# Tuning a minibinder against a CopG family ribbon-helix-helix protein

The target was a ribbon-helix-helix protein of the CopG family from Clostridiaceae, possibly a single domain of it. Its binding site combined strands bearing hydrophobic side chains, a loop rich in acidic and aromatic residues, and a basic patch at the start of a helix.

Target sequence: MKKENGIWTLVTPTCHAALFDIAKGRKTPATKIVLNIIYNKMPEQLEDDYTFSTDGAKKIVITLNDKEYERITELVQKENVKPSKFLRMVIYTYLKQGGYIE

Starting minibinder, 94 residues: SSEESSEEDEYAGGAANLKVTDAEKEAAFDDNVEDILESPLFRALIRSGKALAVADEVFGMLSPSHQRDLQRFRKRHGLSDETVAAISIIKLFA

Backbone model:
């Protein structure tokens, strides 16, 4: 049985553009790219962008089944941050370490 | 003619133009500043005693959006000029 659970975040326009460029190149929805990062490519140390600004910030929503939601909630608790901050840090850190953004 | 770009729609995903509320922006900015306030860099700037001397200059160097966000944040939390200056330095140079 499938339930819809949503976790949202805000990212900079630069992070959003980089993520969606990856999605386009891989022919894969951006939300699936984010899930794959969390499950298979999770950075060892999460960072946040101290220069973050709300100007032009873009929302990303990840729709999760119950098992995915439970897993991500455990990871969020381990990081001791809000779910939205967790997602932003994951996306930012992955893109930065992979050289997709500066 | 008809539109046949369904593959690109799949690549773009569903998140491309979601609406962002003021409350969501505020929460995201607050989380970011909270990280800054807990950082070793912030502590070092405060210990240096130098942030206040450059406060007006560094705040003025921030983008209009950073200025707006930071002014709203200082109003909500009652921040000192020195704290705002240190945050401004970090947002400019970190």
């Amino acid at each position: 049985m499938k339930k819809e659970n949503g976790i949202w975040t805000l990212v900079t326009p630069t992070c959003h553009a980089a993520l969606f460029d990856i999605a386009k190149g891989r022919k894969t929805p951006a939300t699936k790219i984010v899930l794959n990062i969390i499950y298979n490519k999770m950075p060892e140390q999460l960072e946040d962008d101290y220069t973050f600004s709300t100007d032009g910030a873009k929302k990303i929503v990840i729709t999760l089944n119950d098992k995915e939601y439970e897993r991500i909630t455990e990871l969020v608790q381990k990081e001791n941050v809000k779910p939205s901050k967790f997602l932003r840090m994951v996306i930012y850190t992955y893109l930065k370490q992979g050289g997709y953004i500066e | 003619s008809s539109e046949e770009s369904s593959e690109e729609d799949e690549y773009a995903g569903g998140a491309a133009n979601l609406k962002v509320t003021d409350a969501e922006k505020e929460a995201a900015f607050d989380d970011n500043v909270e990280d800054i306030l807990e950082s070793p860099l912030f502590r070092a700037l405060i210990r240096s005693g130098k942030a206040l001397a450059v406060a007006d200059e560094v705040f003025g160097m921030l983008s209009p959006s950073h200025q707006r966000d930071l002014q709203r944040f200082r109003k909500r939390h009652g921040l000192s000029d020195e704290t705002v200056a240190a945050i401004s330095i970090i947002k400019l140079f970190a």

All structures and binding effects described here were computed with a model, and none was measured. Each candidate was compared with the incumbent, the best design up to that point.

## 1. E24Q

E24Q, in the binder's first helix, was predicted to be neutral, so the starting design remained the incumbent. Glu24 had rested against target Trp8 and formed a salt bridge with target Lys59. Glutamine, similar in shape but uncharged, still touched both in a shifted pose. The salt bridge therefore seemed dispensable, although new backbone hydrogen bonds elsewhere may have compensated.

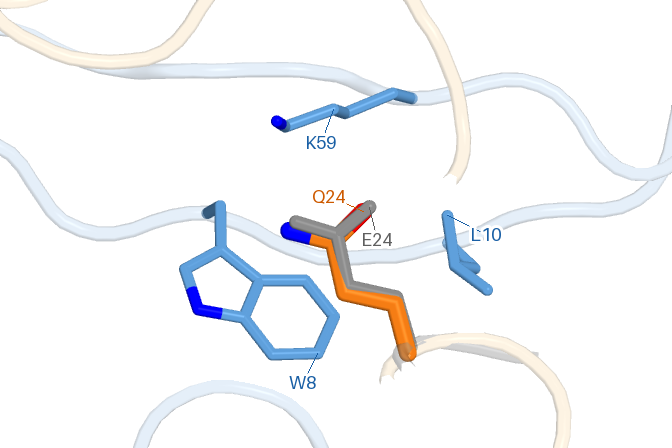
E24Q beside target Trp8, Leu10 and Lys59, with the old side chain gray, the new one orange and target residues blue. In every panel, a dashed line is a polar contact in that particular model; only those that persist from model to model count as bonds in the text.

## 2. K91Q

K91Q, in the fifth helix, left predicted binding about the same and was not kept. Binder Lys91 had hydrogen-bonded to the backbone of target Tyr50 and Phe52, whereas glutamine only grazed that loop. New hydrogen bonds, including one from binder Ser63 to target Asp55, may have offset the loss.

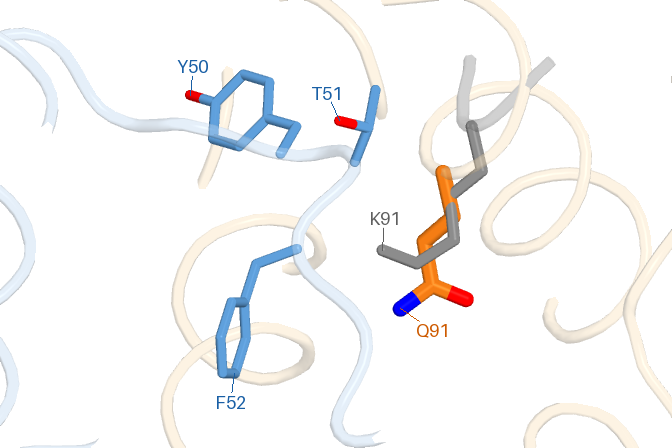
K91Q with target Tyr50, Thr51 and Phe52.

## 3. E24F

E24F was predicted to impair binding severely and was discarded. The model could not place this candidate reliably, leaving no new contacts to inspect. A rigid ring plausibly did not fit where the slender glutamate had met target Trp8 and Lys59.

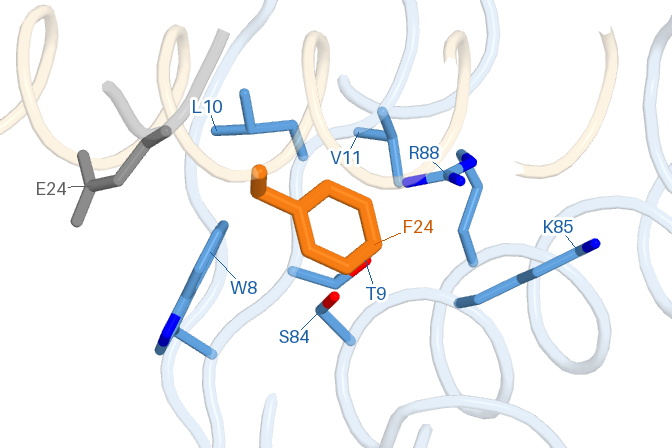
E24F laid onto the incumbent's pose, near target Trp8, Leu10, Ser84 and Arg88.

## 4. V20H

The loop change V20H was far inferior by the score, and the incumbent stood. Binder Val20 had nestled against target Leu10, Lys58 and Lys59, but histidine yielded no trustworthy pose. Its larger, polar ring may have been a poor match for a spot that accommodated a compact hydrophobic group.

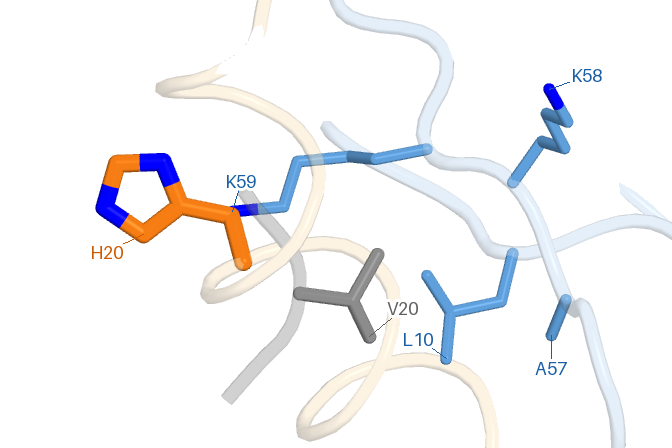
V20H laid onto the incumbent's pose, near target Leu10, Ala57, Lys58 and Lys59.

## 5. D69L

In the fourth helix, D69L was predicted to improve binding, and this candidate became the incumbent. Binder Asp69 had hydrogen-bonded to the side chain and backbone of target Thr54, which leucine merely brushed. Elsewhere, binder Asp31 gained a salt bridge to target Arg88.

Giving up hydrogen bonds can pay when the charged group making them is costly to strip of water. Removing a negative charge near the target's acidic loop may also have helped, though the local contacts alone did not explain the gain.

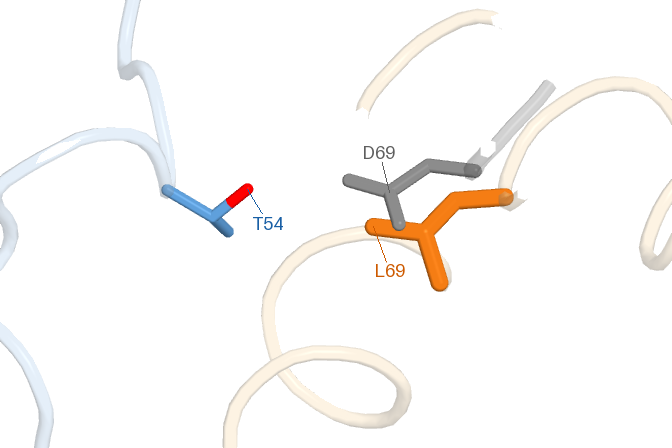
D69L beside target Thr54, with the old binder laid onto the new pose.

## 6. L69M

L69M was predicted to diminish binding, so leucine stayed. Both side chains made only glancing contact with target Thr54, but hydrogen bonds from binder His66 to target Ser53 and from binder Lys91 to target Phe52 disappeared. Being uncharged was apparently not the whole story, and leucine's branched shape may have supported the neighboring contacts better.

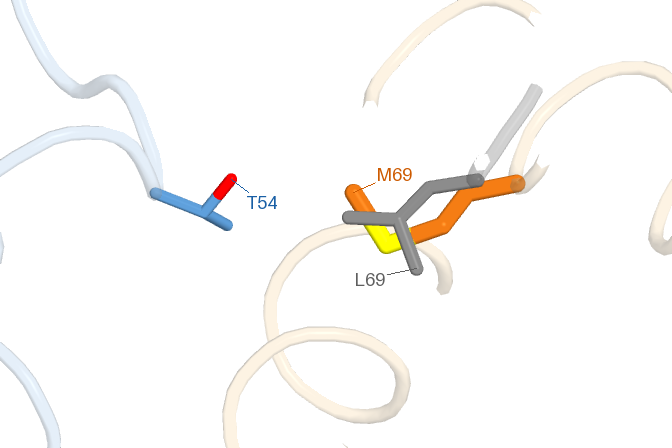
L69M with target Thr54.

## 7. D31Q

D31Q, in the first helix, was predicted to be deleterious and was dropped. Binder Asp31 had formed salt bridges with target Lys82 and Arg88. Glutamine preserved contact with target Lys85 but lost both bridges, suggesting that this basic patch favored a negative partner.

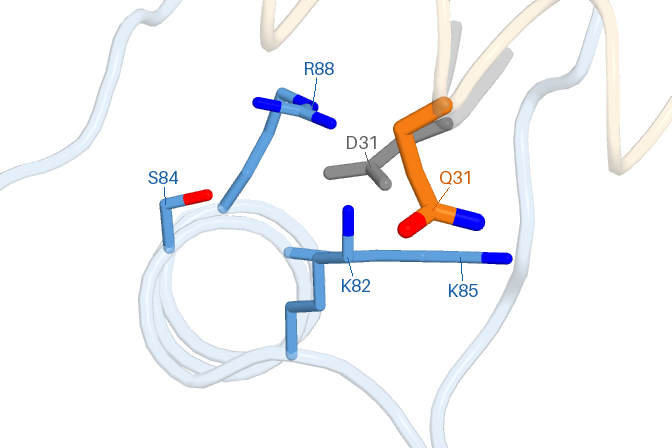
D31Q among target Lys82, Ser84, Lys85 and Arg88.

## 8. E24Y

With E24Y, the candidate was far inferior by the score, and binder Glu24 was retained. Glutamate had contacted target Trp8 and Lys59, while tyrosine gave no dependable pose. Since glutamine had been tolerated and both aromatics fared badly, bulk was a likelier cause than lost charge.

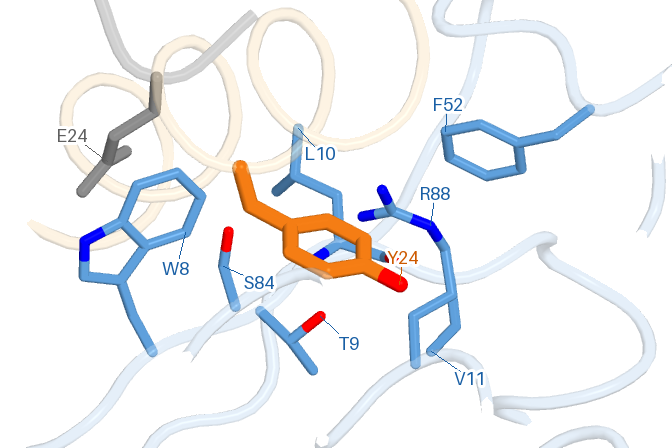
E24Y laid onto the incumbent's pose, near target Trp8, Leu10, Phe52 and Arg88.

## 9. D9R

The charge reversal D9R was predicted to be neutral and was not adopted. Asp9, in a binder loop, had touched target Thr63, whereas arginine found no consistent partner. The original contact probably contributed little.

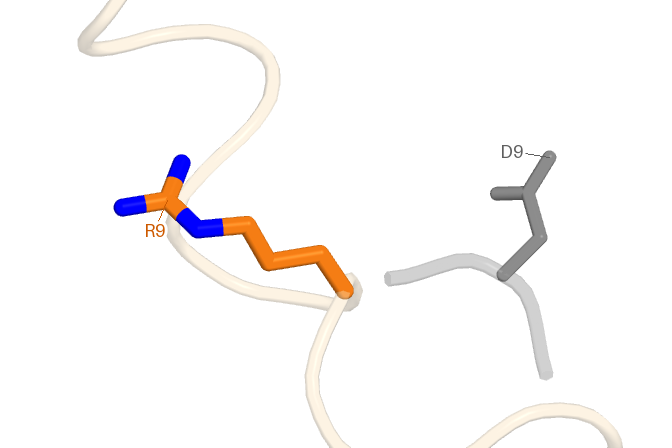
D9R with the old binder laid onto the new pose and no target residue close enough to draw.

## 10. A27E

A27E, in the first helix, was predicted to boost binding and joined D69L in the incumbent. Binder Ala27 had scarcely reached target Trp8. Glutamate lay against target Trp8 and Lys82 and hydrogen-bonded to target Ser84. The longer side chain appeared to fill unused space while bringing a negative charge to the basic patch.

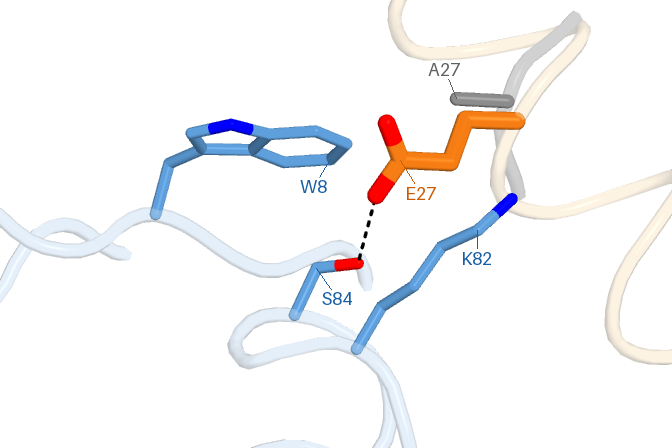
A27E with target Trp8, Lys82 and Ser84.

## 11. E27D

E27D made no clear difference to predicted binding, so binder Glu27 was carried forward. Aspartate kept the contacts with target Trp8, Lys82 and Ser84 and added a salt bridge to that lysine. Either acid evidently reached far enough, and the extra bridge brought no apparent advantage.

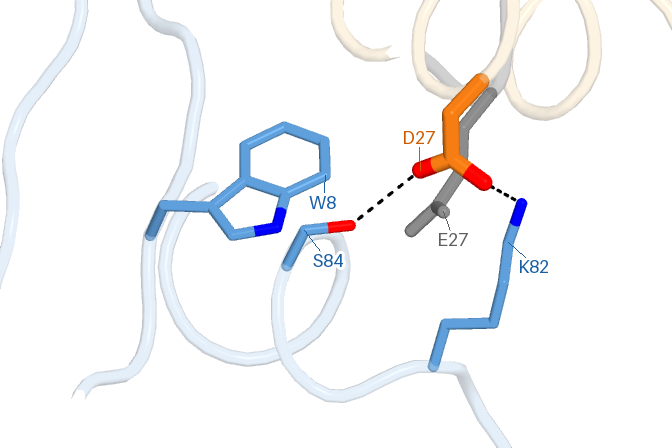
E27D with target Trp8, Lys82 and Ser84.

## 12. L18F

L18F was about level with the incumbent by the score and was set aside. At this binder loop position, leucine and phenylalanine both leaned on target Lys59 and Val61. That strand surface seemed to accept either hydrophobic group without rewarding the larger one.

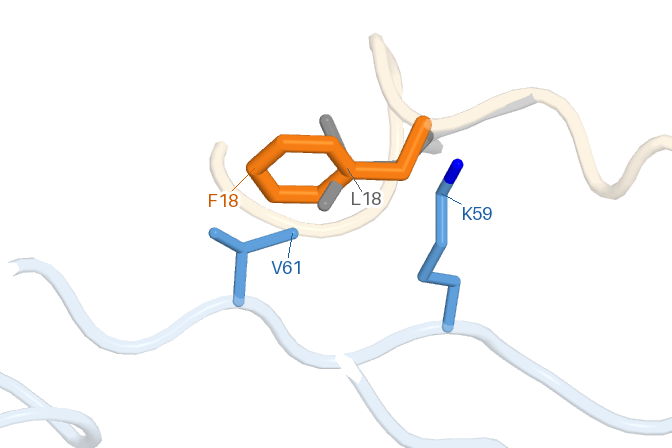
L18F with target Lys59 and Val61.

## 13. A28V

A28V, in the first helix, was predicted to be neutral, leaving the incumbent in place. Binder Ala28 had contacted target Leu10, and valine reached target Trp8, Phe52 and Thr54 as well. However, binder Glu27 lost its hydrogen bond to target Ser84, and binder Asp31 its salt bridge to target Lys82. The added packing and the polar losses may have cancelled out.

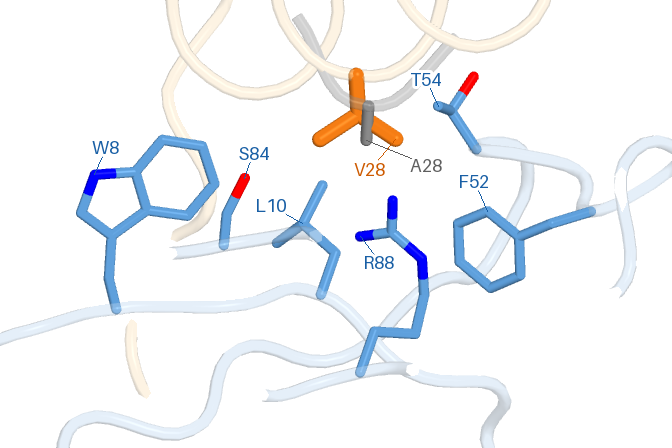
A28V among target Trp8, Leu10, Phe52 and Thr54.

## 14. N32H

N32H, also in the first helix, was predicted to impair binding and was rejected. Binder Asn32 had hydrogen-bonded to the backbone of target Tyr50. Histidine kept that bond and added packing and a backbone hydrogen bond with target Phe52. Meanwhile, binder Lys91 lost its own bond to that backbone, and binder Asp31 lost its bridge to target Arg88. The ring may have displaced more useful interactions than it supplied.

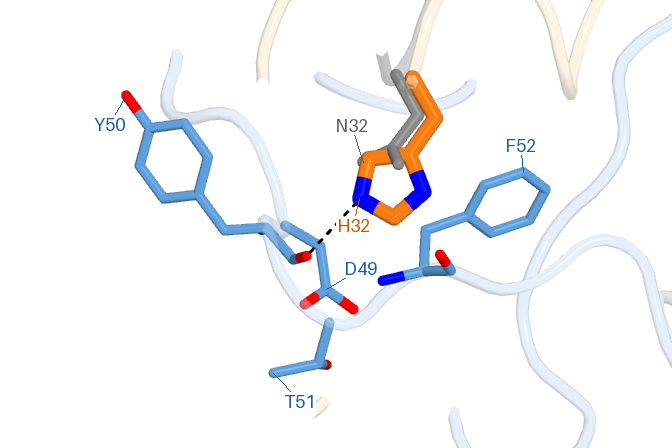
N32H along target Asp49, Tyr50, Thr51 and Phe52.

## 15. F29Y

F29Y was predicted to be strongly deleterious, so Phe29 stayed in the binder's first helix. Both rings only skimmed target Thr54, and direct contacts did not account for so large an effect. Binder His66 did lose interactions with target Thr54 and Asp55, hinting that the added hydroxyl disturbed packing within the binder.

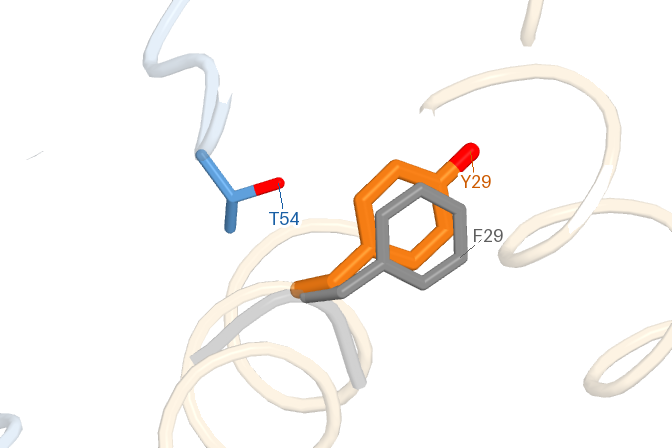
F29Y with target Thr54.

## 16. D35S

D35S, in the first helix, was superior by the score and entered the incumbent. Binder Asp35 had formed a salt bridge with target Lys85 but also sat near the negative charge of target Asp48. Serine hydrogen-bonded to both and maintained contact with target Tyr50, which binder Ile36 now touched too. A small, neutral hydroxyl probably relieved the repulsion while serving neighbors of either charge.

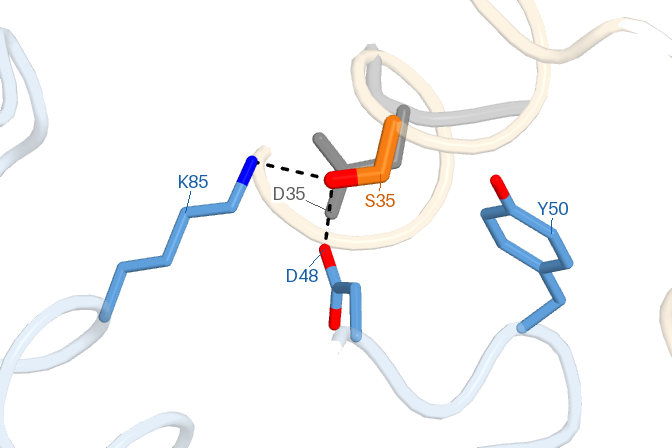
D35S with target Asp48, Tyr50 and Lys85.

## The final design and what the predictions favored

The best design carried A27E+D35S+D69L and was far superior to the start by the score, with a confidently modelled interface.

Final sequence: SSEESSEEDEYAGGAANLKVTDAEKEEAFDDNVESILESPLFRALIRSGKALAVADEVFGMLSPSHQRLLQRFRKRHGLSDETVAAISIIKLFA

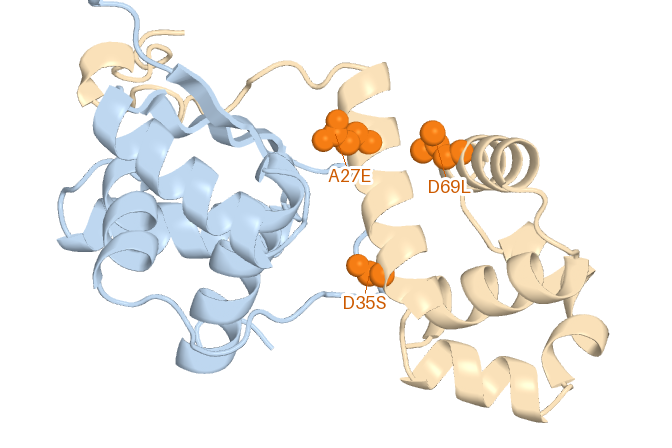
The final complex, with the target pale blue, the binder pale orange and the side chains of A27E+D35S+D69L as orange spheres.

The binder's first helix carried much of the interface. Facing the target's basic patch around Lys82, the predictions favored acids: binder Asp31, and glutamate or aspartate at binder position 27. Near the target's acidic loop they favored uncharged replacements for aspartate, namely binder Ser35 between opposite charges and binder Leu69, which methionine did not match. Binder Asn32, His66 and Lys91 held that loop through hydrogen bonds to its backbone, although glutamine could replace the lysine.

Against the target's Trp8, Leu10 and Lys59, the predictions favored compact, hydrophobic valine at binder position 20 and slender glutamate or glutamine at 24, while position 18 accepted leucine or phenylalanine. They argued against aromatics at binder position 24, histidine at 20 or 32, tyrosine at 29 and glutamine at 31. Extra contacts brought no predicted benefit when they came at the expense of neighboring hydrogen bonds and salt bridges.